Researcher: The target is the chaperone SicP from Vibrio: MNHELLLNRLGEKLGLPLVFDQSNQCMLLLDEHLMVSIAPNDQDWMLRCMLTTVEPEIEGKTFKRALQLNHALNELGIGHIFYEESTRALIYQVRIHSPQNGDEIFEQLTEVVSQYEQLYTDFHQNNLSNEHVTSLGGVHYAD

The starting binder is a 113-residue nanobody: EVQLVESGGGVVQPGGSLRLSCVASRIISNYNAMAWYRQTPGNQRDWLATIISERIIFYADSVKGRFTVSRDNAKNTVYLQMNSLRPEDTALYYCRDIKNNYWGQGTLVTVSS

Here is the predicted structure of the unmutated complex.
Amino acid sequence: MNHELLLNRLGEKLGLPLVFDQSNQCMLLLDEHLMVSIAPNDQDWMLRCMLTTVEPEIEGKTFKRALQLNHALNELGIGHIFYEESTRALIYQVRIHSPQNGDEIFEQLTEVVSQYEQLYTDFHQNNLSNEHVTSLGGVHYAD
Amino acid sequence: EVQLVESGGGVVQPGGSLRLSCVASRIISNYNAMAWYRQTPGNQRDWLATIISERIIFYADSVKGRFTVSRDNAKNTVYLQMNSLRPEDTALYYCRDIKNNYWGQGTLVTVSS
Repeated sequence: MNHELLLNRLGEKLGLPLVFDQSNQCMLLLDEHLMVSIAPNDQDWMLRCMLTTVEPEIEGKTFKRALQLNHALNELGIGHIFYEESTRALIYQVRIHSPQNGDEIFEQLTEVVSQYEQLYTDFHQNNLSNEHVTSLGGVHYAD
Repeated sequence: EVQLVESGGGVVQPGGSLRLSCVASRIISNYNAMAWYRQTPGNQRDWLATIISERIIFYADSVKGRFTVSRDNAKNTVYLQMNSLRPEDTALYYCRDIKNNYWGQGTLVTVSS
């Protein structure tokens, strides 16, 4: 199915008029702070979610936490966290393989946003300075 | 395995209100997206609303402004507040755990004079 048609149908579900911009991306802002970029890549869609900017004072703890969360994400098979040096940002990325219709895309987006919100909360509750147990998609792990 | 049980259905006159509940048998993460659907005989299930978190909620155009979804994570419960009910809202109402694709058995809502 055409990527622009799929994006339009997603927009109907979200109640937003969505378009790909000149950089072939669509940016969403959910709950006033959750930023999601949608970009087509061949037959797939790439979702990139801004988690946090890495602060120099706690850089080591921040990367350690990202690695711990990546272990859990790998076991769940739902994307990965990477570091973008130019912006000093941790990004949560998920590939949606060959989306076929608006319902499929919407359901996968809701799962990605759910996961993204959990990760975002982890980095913004100051958990990096404390060795707390974090729940991720029903998986628990201790620091 | 999670079991979902809907309740709160019944008979109501047009213009009335009902509040449906969906209770999970196990703790569901605050972040598991939950959805409401409805079905009339001989038709596919119609999506009504999805709640990802207490603050990220989406509605179908047919119910926007009349139905409100909420969740109480301490009670493992998702609610559907239905206002300004119409005869065409008569259906079997289901909740669904999107991530795990679990469905409840449904609760019947009948809107008739």

How does it sit?

Modeller: Mostly against a target helix. Numbering each chain sequentially, the binder's Trp47, Thr50 and Phe58 gather around the target's Phe106, and its Ile52 covers Thr110, Val113 and Ser114. The binder's Tyr31 lies further along, hydrogen-bonding to Ser114 and Thr121. Its Ser53 hydrogen-bonds to Glu117 and its Lys99 to the Gly137 backbone, while its Arg55 and Arg96 form salt bridges with the target's Asp31 and Glu107. All structures and binding effects here are computed and would need confirming by experiment.

Researcher: With that as the baseline, what happens when the binder gets I52L and I56L?

Modeller: The mutant comes out far behind in the prediction. In CDR2, Ile52 covers the target helix and Ile56 rests against the target's loop residue Asp31; with leucines there is no reliable placement. Leucine branches further from the backbone, so shape may matter, but either replacement could be responsible.

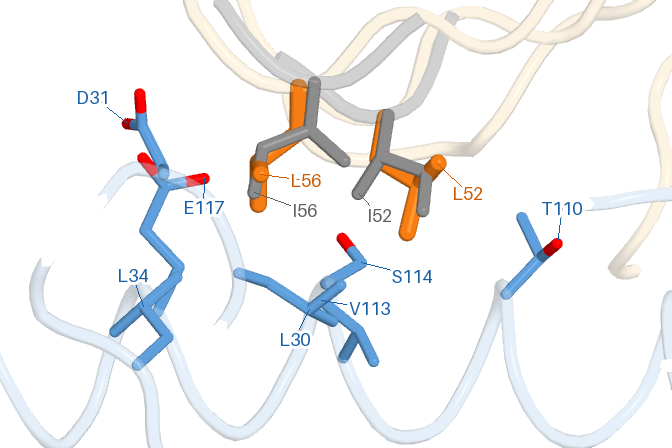
I52L and I56L near the target's Asp31, Thr110, Val113 and Ser114, with old side chains gray, new ones orange and target residues blue. The close-ups each come from a single predicted structure, whose polar contacts are dashed; only those that persist from model to model count as bonds in the text.

Researcher: What about S29D, A33G, F58L and Y59G?

Modeller: That falls far behind, with no dependable pose. The binder's Ser29, Ala33 and Tyr59 only graze the target, whereas its Phe58 lies against Leu14 and Phe106. Losing that ring could hurt, as could two flexible glycines or an added acid.

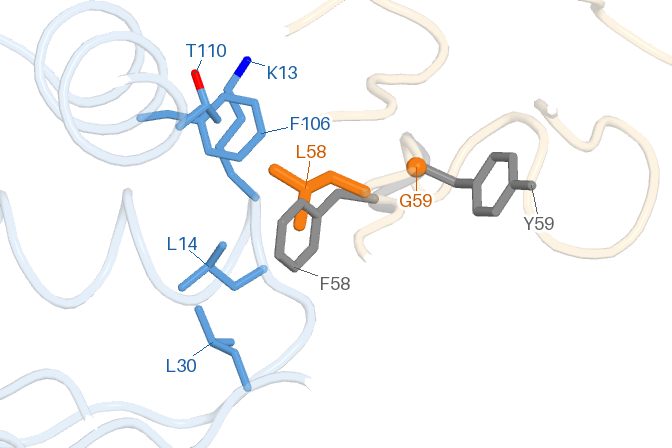
F58L and Y59G, laid onto the earlier design's pose, near the target's Lys13, Leu14 and Phe106.

Researcher: And S29L with R55Y?

Modeller: The prediction puts it far behind and cannot place it confidently. Tyrosine lacks the charge that pairs the binder's Arg55 with the target's Asp31. That seems a likelier cause than changing Ser29, which just brushes the target's Gln118, though the two aren't separated.

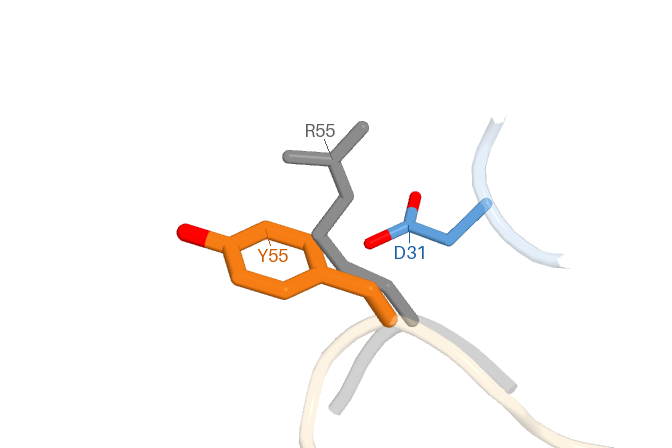
R55Y beside the target's Asp31.

Researcher: How do N30R, N32R, I52V and N100R fare?

Modeller: They come out ahead and become the baseline. The binder's Val52 keeps isoleucine's contacts, and its Arg100 reaches the target's Asp143, where asparagine touched nothing steadily. Arg32 skims the target's Ser114 and Ala142, and Arg30 has no steady partner. Positive charge may suit this acidic surface, but no single replacement can be credited.

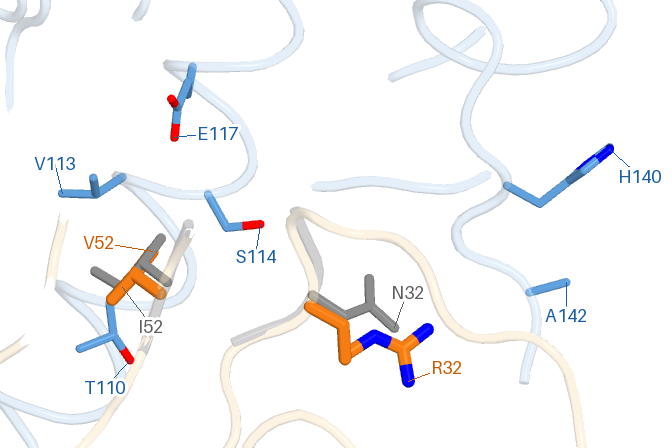
I52V and N32R with the target's Thr110, Val113, Ser114 and Ala142.

Researcher: What does K99L do alone?

Modeller: It lands far behind. In CDR3, both lysine and leucine lie against the target's Glu111, so contact alone doesn't explain it. Presumably the charge matters: lysine complements the acid and can donate hydrogen bonds, while leucine does neither.

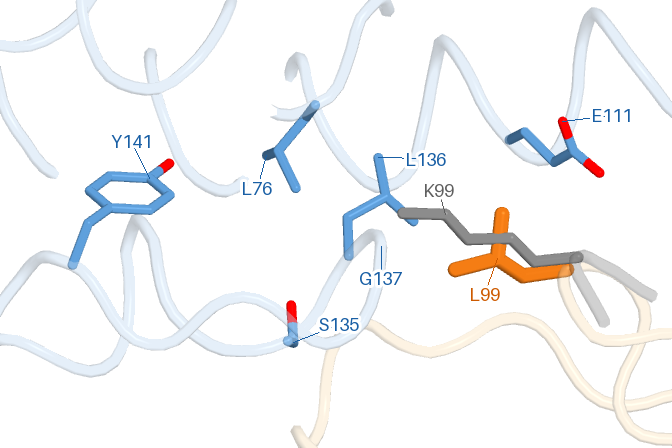
K99L near the target's Glu111 and Gly137.

Researcher: And A33P?

Modeller: Proline comes out ahead and is carried forward. At this CDR1 position, alanine only grazes the target's Thr110, whereas the ring settles against both Thr110 and Ser114. It probably fills a small gap, and may also stiffen the loop.

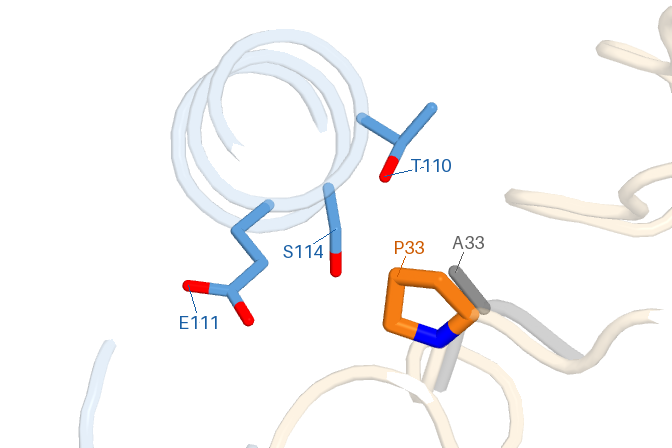
A33P beside the target's Thr110, Glu111 and Ser114.

Researcher: What if V52I restores the original residue?

Modeller: The result is about level, so valine stays. Both cover the target's Thr110, Val113 and Ser114, and the binder's Tyr31 regains its hydrogen bond to Thr121 without evident benefit. Either beta-branched side chain seems to fit.

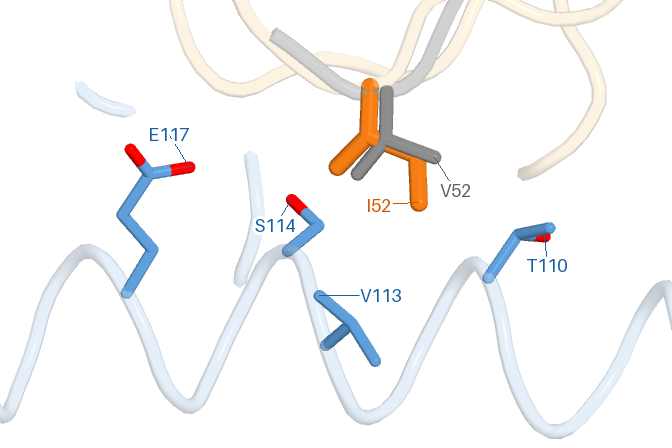
V52I facing the target's Thr110, Val113 and Ser114.

Researcher: How about T50L?

Modeller: This one comes out behind. Leucine still meets the target's Phe106 and Thr110, but the pose shifts. The binder's Val52 loses Thr110, Ile56 moves from Asp31 to Glu117, Phe58 trades Phe106 for Leu16, and Trp47 gains Leu14. The larger side chain apparently pushes its neighbours off their partners.

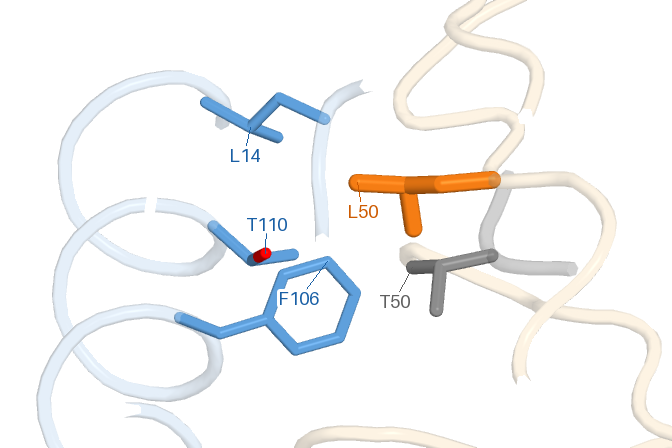
T50L near the target's Leu14, Phe106 and Thr110.

Researcher: What about Y31F with R100G?

Modeller: Neither ahead nor behind, so the baseline stands. The binder's Phe31 keeps the backbone hydrogen bond to the target's Ser114 and still lies on Glu117 and Gln118, though it loses Val139. Glycine gives up Arg100's salt bridge to the target's Asp143. Unless the effects cancel, both the hydroxyl and that bridge look dispensable.

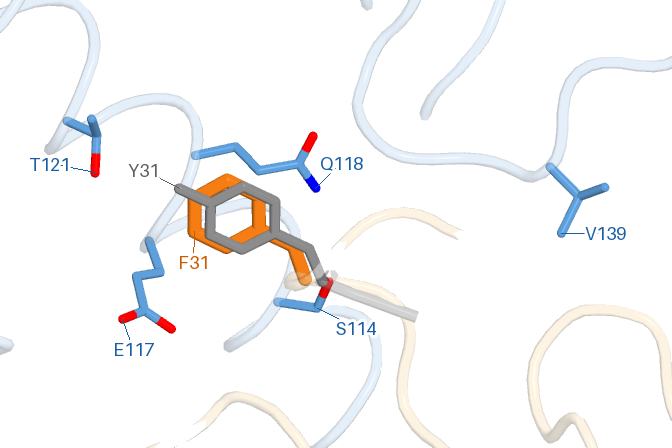
Y31F with the target's Ser114, Glu117, Gln118 and Val139.

Researcher: And I28N with R100M?

Modeller: The pair moves ahead and makes the new baseline. Neither new residue touches the target steadily, and the bridge to its Asp143 goes. The binder's Pro33 gains Glu111 while its Tyr31 leaves Glu117. These contacts don't clearly explain the improvement.

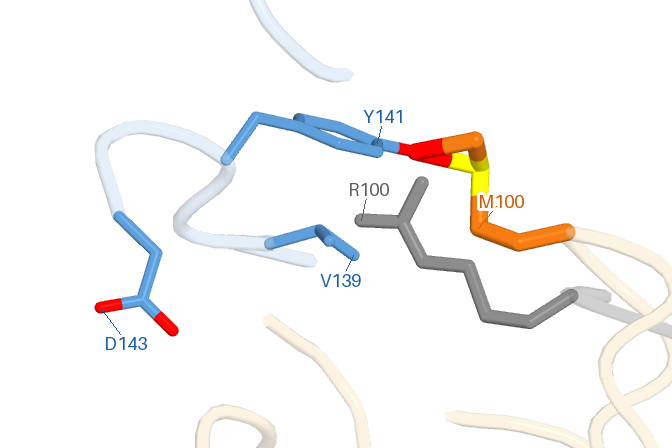
R100M near the target's Val139, Tyr141 and Asp143.

Researcher: Where do Y31L, R32I, S53T and F58Y end up?

Modeller: Behind the baseline. The binder's Leu31 has no steady contact, where tyrosine lay against the target's Gln118 and Ser135 and made backbone hydrogen bonds to Ser114 and Gln118. Thr53 touches the target's Glu117 without serine's hydrogen bond. Tyr58 keeps phenylalanine's partners, Ile32 remains marginal, and Val52 gains a backbone bond to Ser114. The losses at 31 and 53 are plausible causes, though neither is isolated.

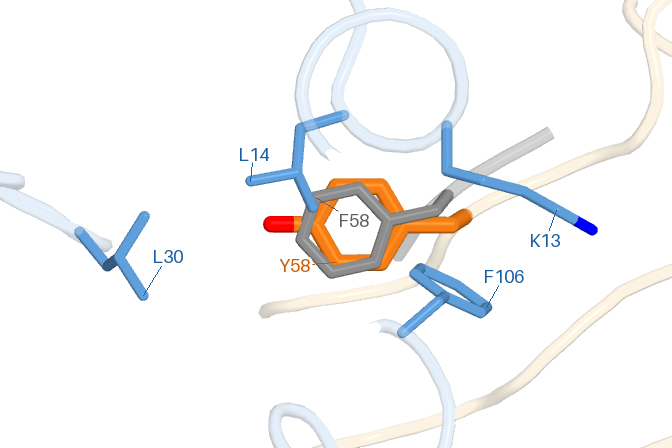
F58Y beside the target's Lys13, Leu14 and Phe106.

Researcher: Suppose N28I, P33A, V52I and M100N bring back starting residues.

Modeller: That mutant comes out behind. Alanine merely brushes the target's Thr110, giving up proline's hold there and on Glu111 and Ser114. The binder's Thr50 also loses Thr110, though its Tyr31 regains Glu117 and Thr121. Position 52 keeps its contacts, and 28 and 100 have no steady ones. Losing proline fits the earlier A33P result, but undoing the changes at 28 and 100 may contribute.

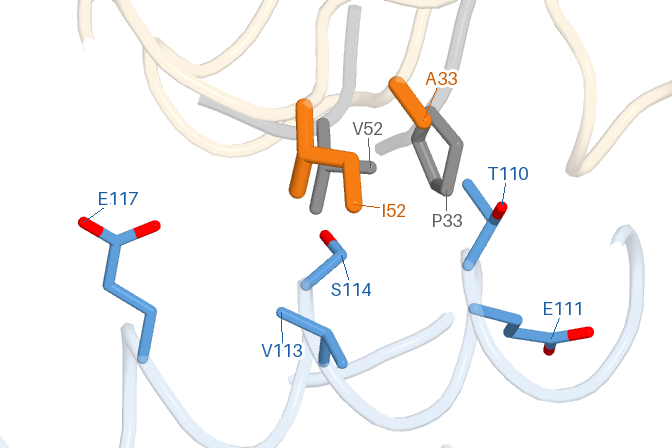
V52I and P33A with the target's Thr110, Glu111, Val113 and Ser114.

Researcher: What of I27P, R55K, I56P and I98L?

Modeller: The prediction leaves them far behind, without a trustworthy pose. In the baseline, the binder's Ile27 touches the target's Val139, Ile98 touches Glu107, and Arg55 and Ile56 both meet Asp31. Prolines could distort the loops, and lysine keeps arginine's charge but not its shape. The cause can't be narrowed further.

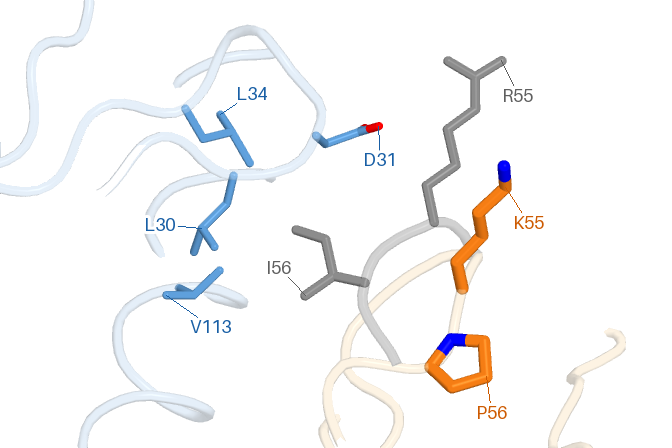
I56P and R55K, laid onto the earlier design's pose, near the target's Leu30, Asp31 and Leu34.

Researcher: And R32F with F58T?

Modeller: Far behind, with the placement uncertain. The binder's Arg32 only skims the target, but threonine is probably too small to span Leu14 and Phe106 as Phe58 does. The mutant containing F58L also lost its pose, while the one with F58Y kept these contacts, which suggests a preference for a ring.

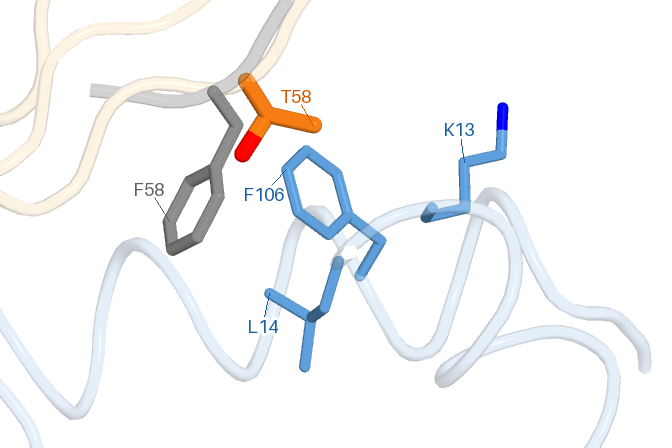
F58T near the target's Lys13, Leu14 and Phe106.

Researcher: How does P33T with I56L do?

Modeller: It trails by a wide margin, and no convincing pose emerges. It removes both proline's fit against the target helix and the isoleucine beside the target's Asp31. Every mutant altering position 56 has lost its pose, though always with other replacements present.

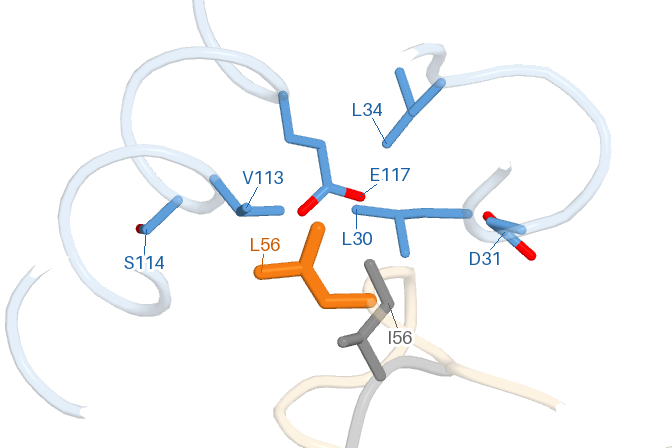
I56L near the target's Leu30, Asp31 and Leu34.

Researcher: What about S29V and I57K?

Modeller: Together they come out ahead and are kept. Neither position contacts the target steadily, before or after, although the binder's Phe58 now also reaches Thr110. An indirect effect on loop shape or overall charge is possible, but the contacts don't settle it.

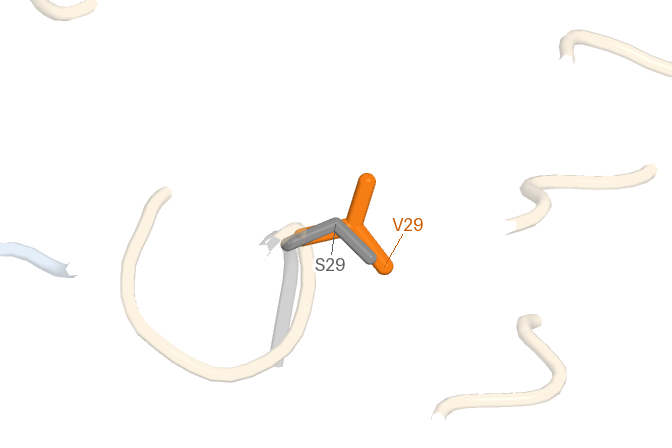
S29V, with no target residue close enough to be drawn.

Researcher: And V52A with I98L?

Modeller: This mutant drops far behind. The binder's Ala52 makes a backbone hydrogen bond to the target's Ser114 but no longer covers Thr110, Val113 and Ser114. Its Tyr31 loses the bond to Ser114, and its Thr50 loses Phe106. Leu98 still touches Glu107 as isoleucine did, so a gap at 52 is the likelier explanation, though unproven.

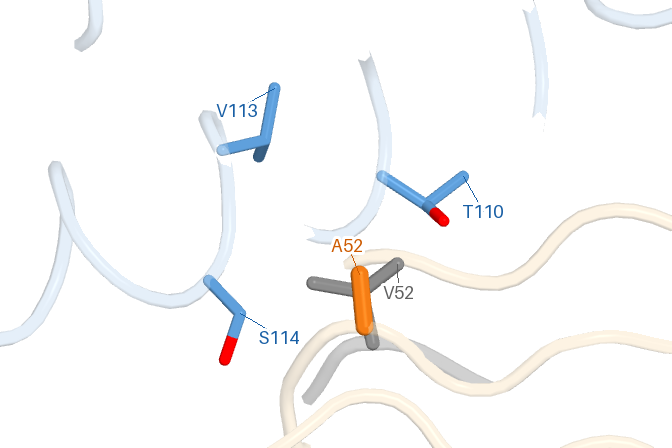
V52A facing the target's Thr110, Val113 and Ser114.

Researcher: Which design is best overall?

Modeller: The one carrying I28N, S29V, N30R, N32R, A33P, I52V, I57K and N100M. It comes out far ahead of the start in the prediction, with a confidently modelled interface.

Its sequence is: EVQLVESGGGVVQPGGSLRLSCVASRINVRYRPMAWYRQTPGNQRDWLATIVSERIKFYADSVKGRFTVSRDNAKNTVYLQMNSLRPEDTALYYCRDIKMNYWGQGTLVTVSS

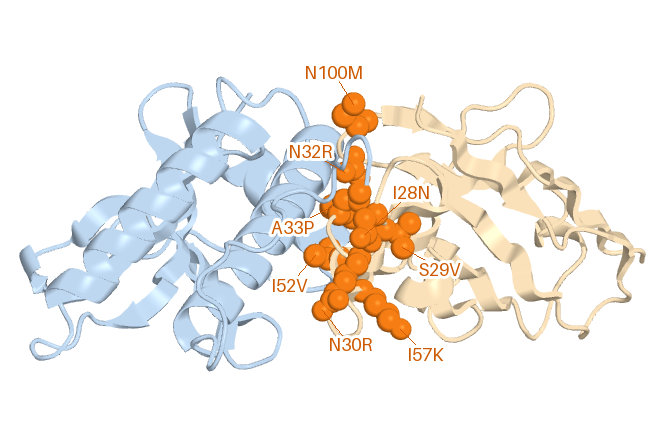
The whole final complex, with the target pale blue, the binder pale orange and side chains that differ from the start as orange spheres.

Researcher: So what does this target want from a binder?

Modeller: The predictions favor a close fit along the target helix from Phe106 to Gln118. On the binder, that means proline at 33, a compact threonine at 50, and valine or isoleucine at 52. They favor aromatic rings too: Trp47 against the target's Lys13 and Phe106, Phe58 across Leu14, Phe106 and Thr110, and tyrosine or phenylalanine at 31 beside Gln118.

Around that core, the binder's positive side chains meet target acids: Arg55 with Asp31, Arg96 with Glu107, and Lys99 with Glu111, the lysine also hydrogen-bonding to the Gly137 backbone. The binder's Ser53 bonds to Glu117, and its isoleucines at 56 and 98 rest against Asp31 and Glu107. A bridge to the target's Asp143 appears unnecessary.

The clearest things to avoid are leucine at binder positions 50 and 99, each unfavorable alone. More tentatively, since these changes only appear in combinations, the predictions argue against shrinking 52, removing the rings at 31 or 58, and replacing Arg55 or Ile56.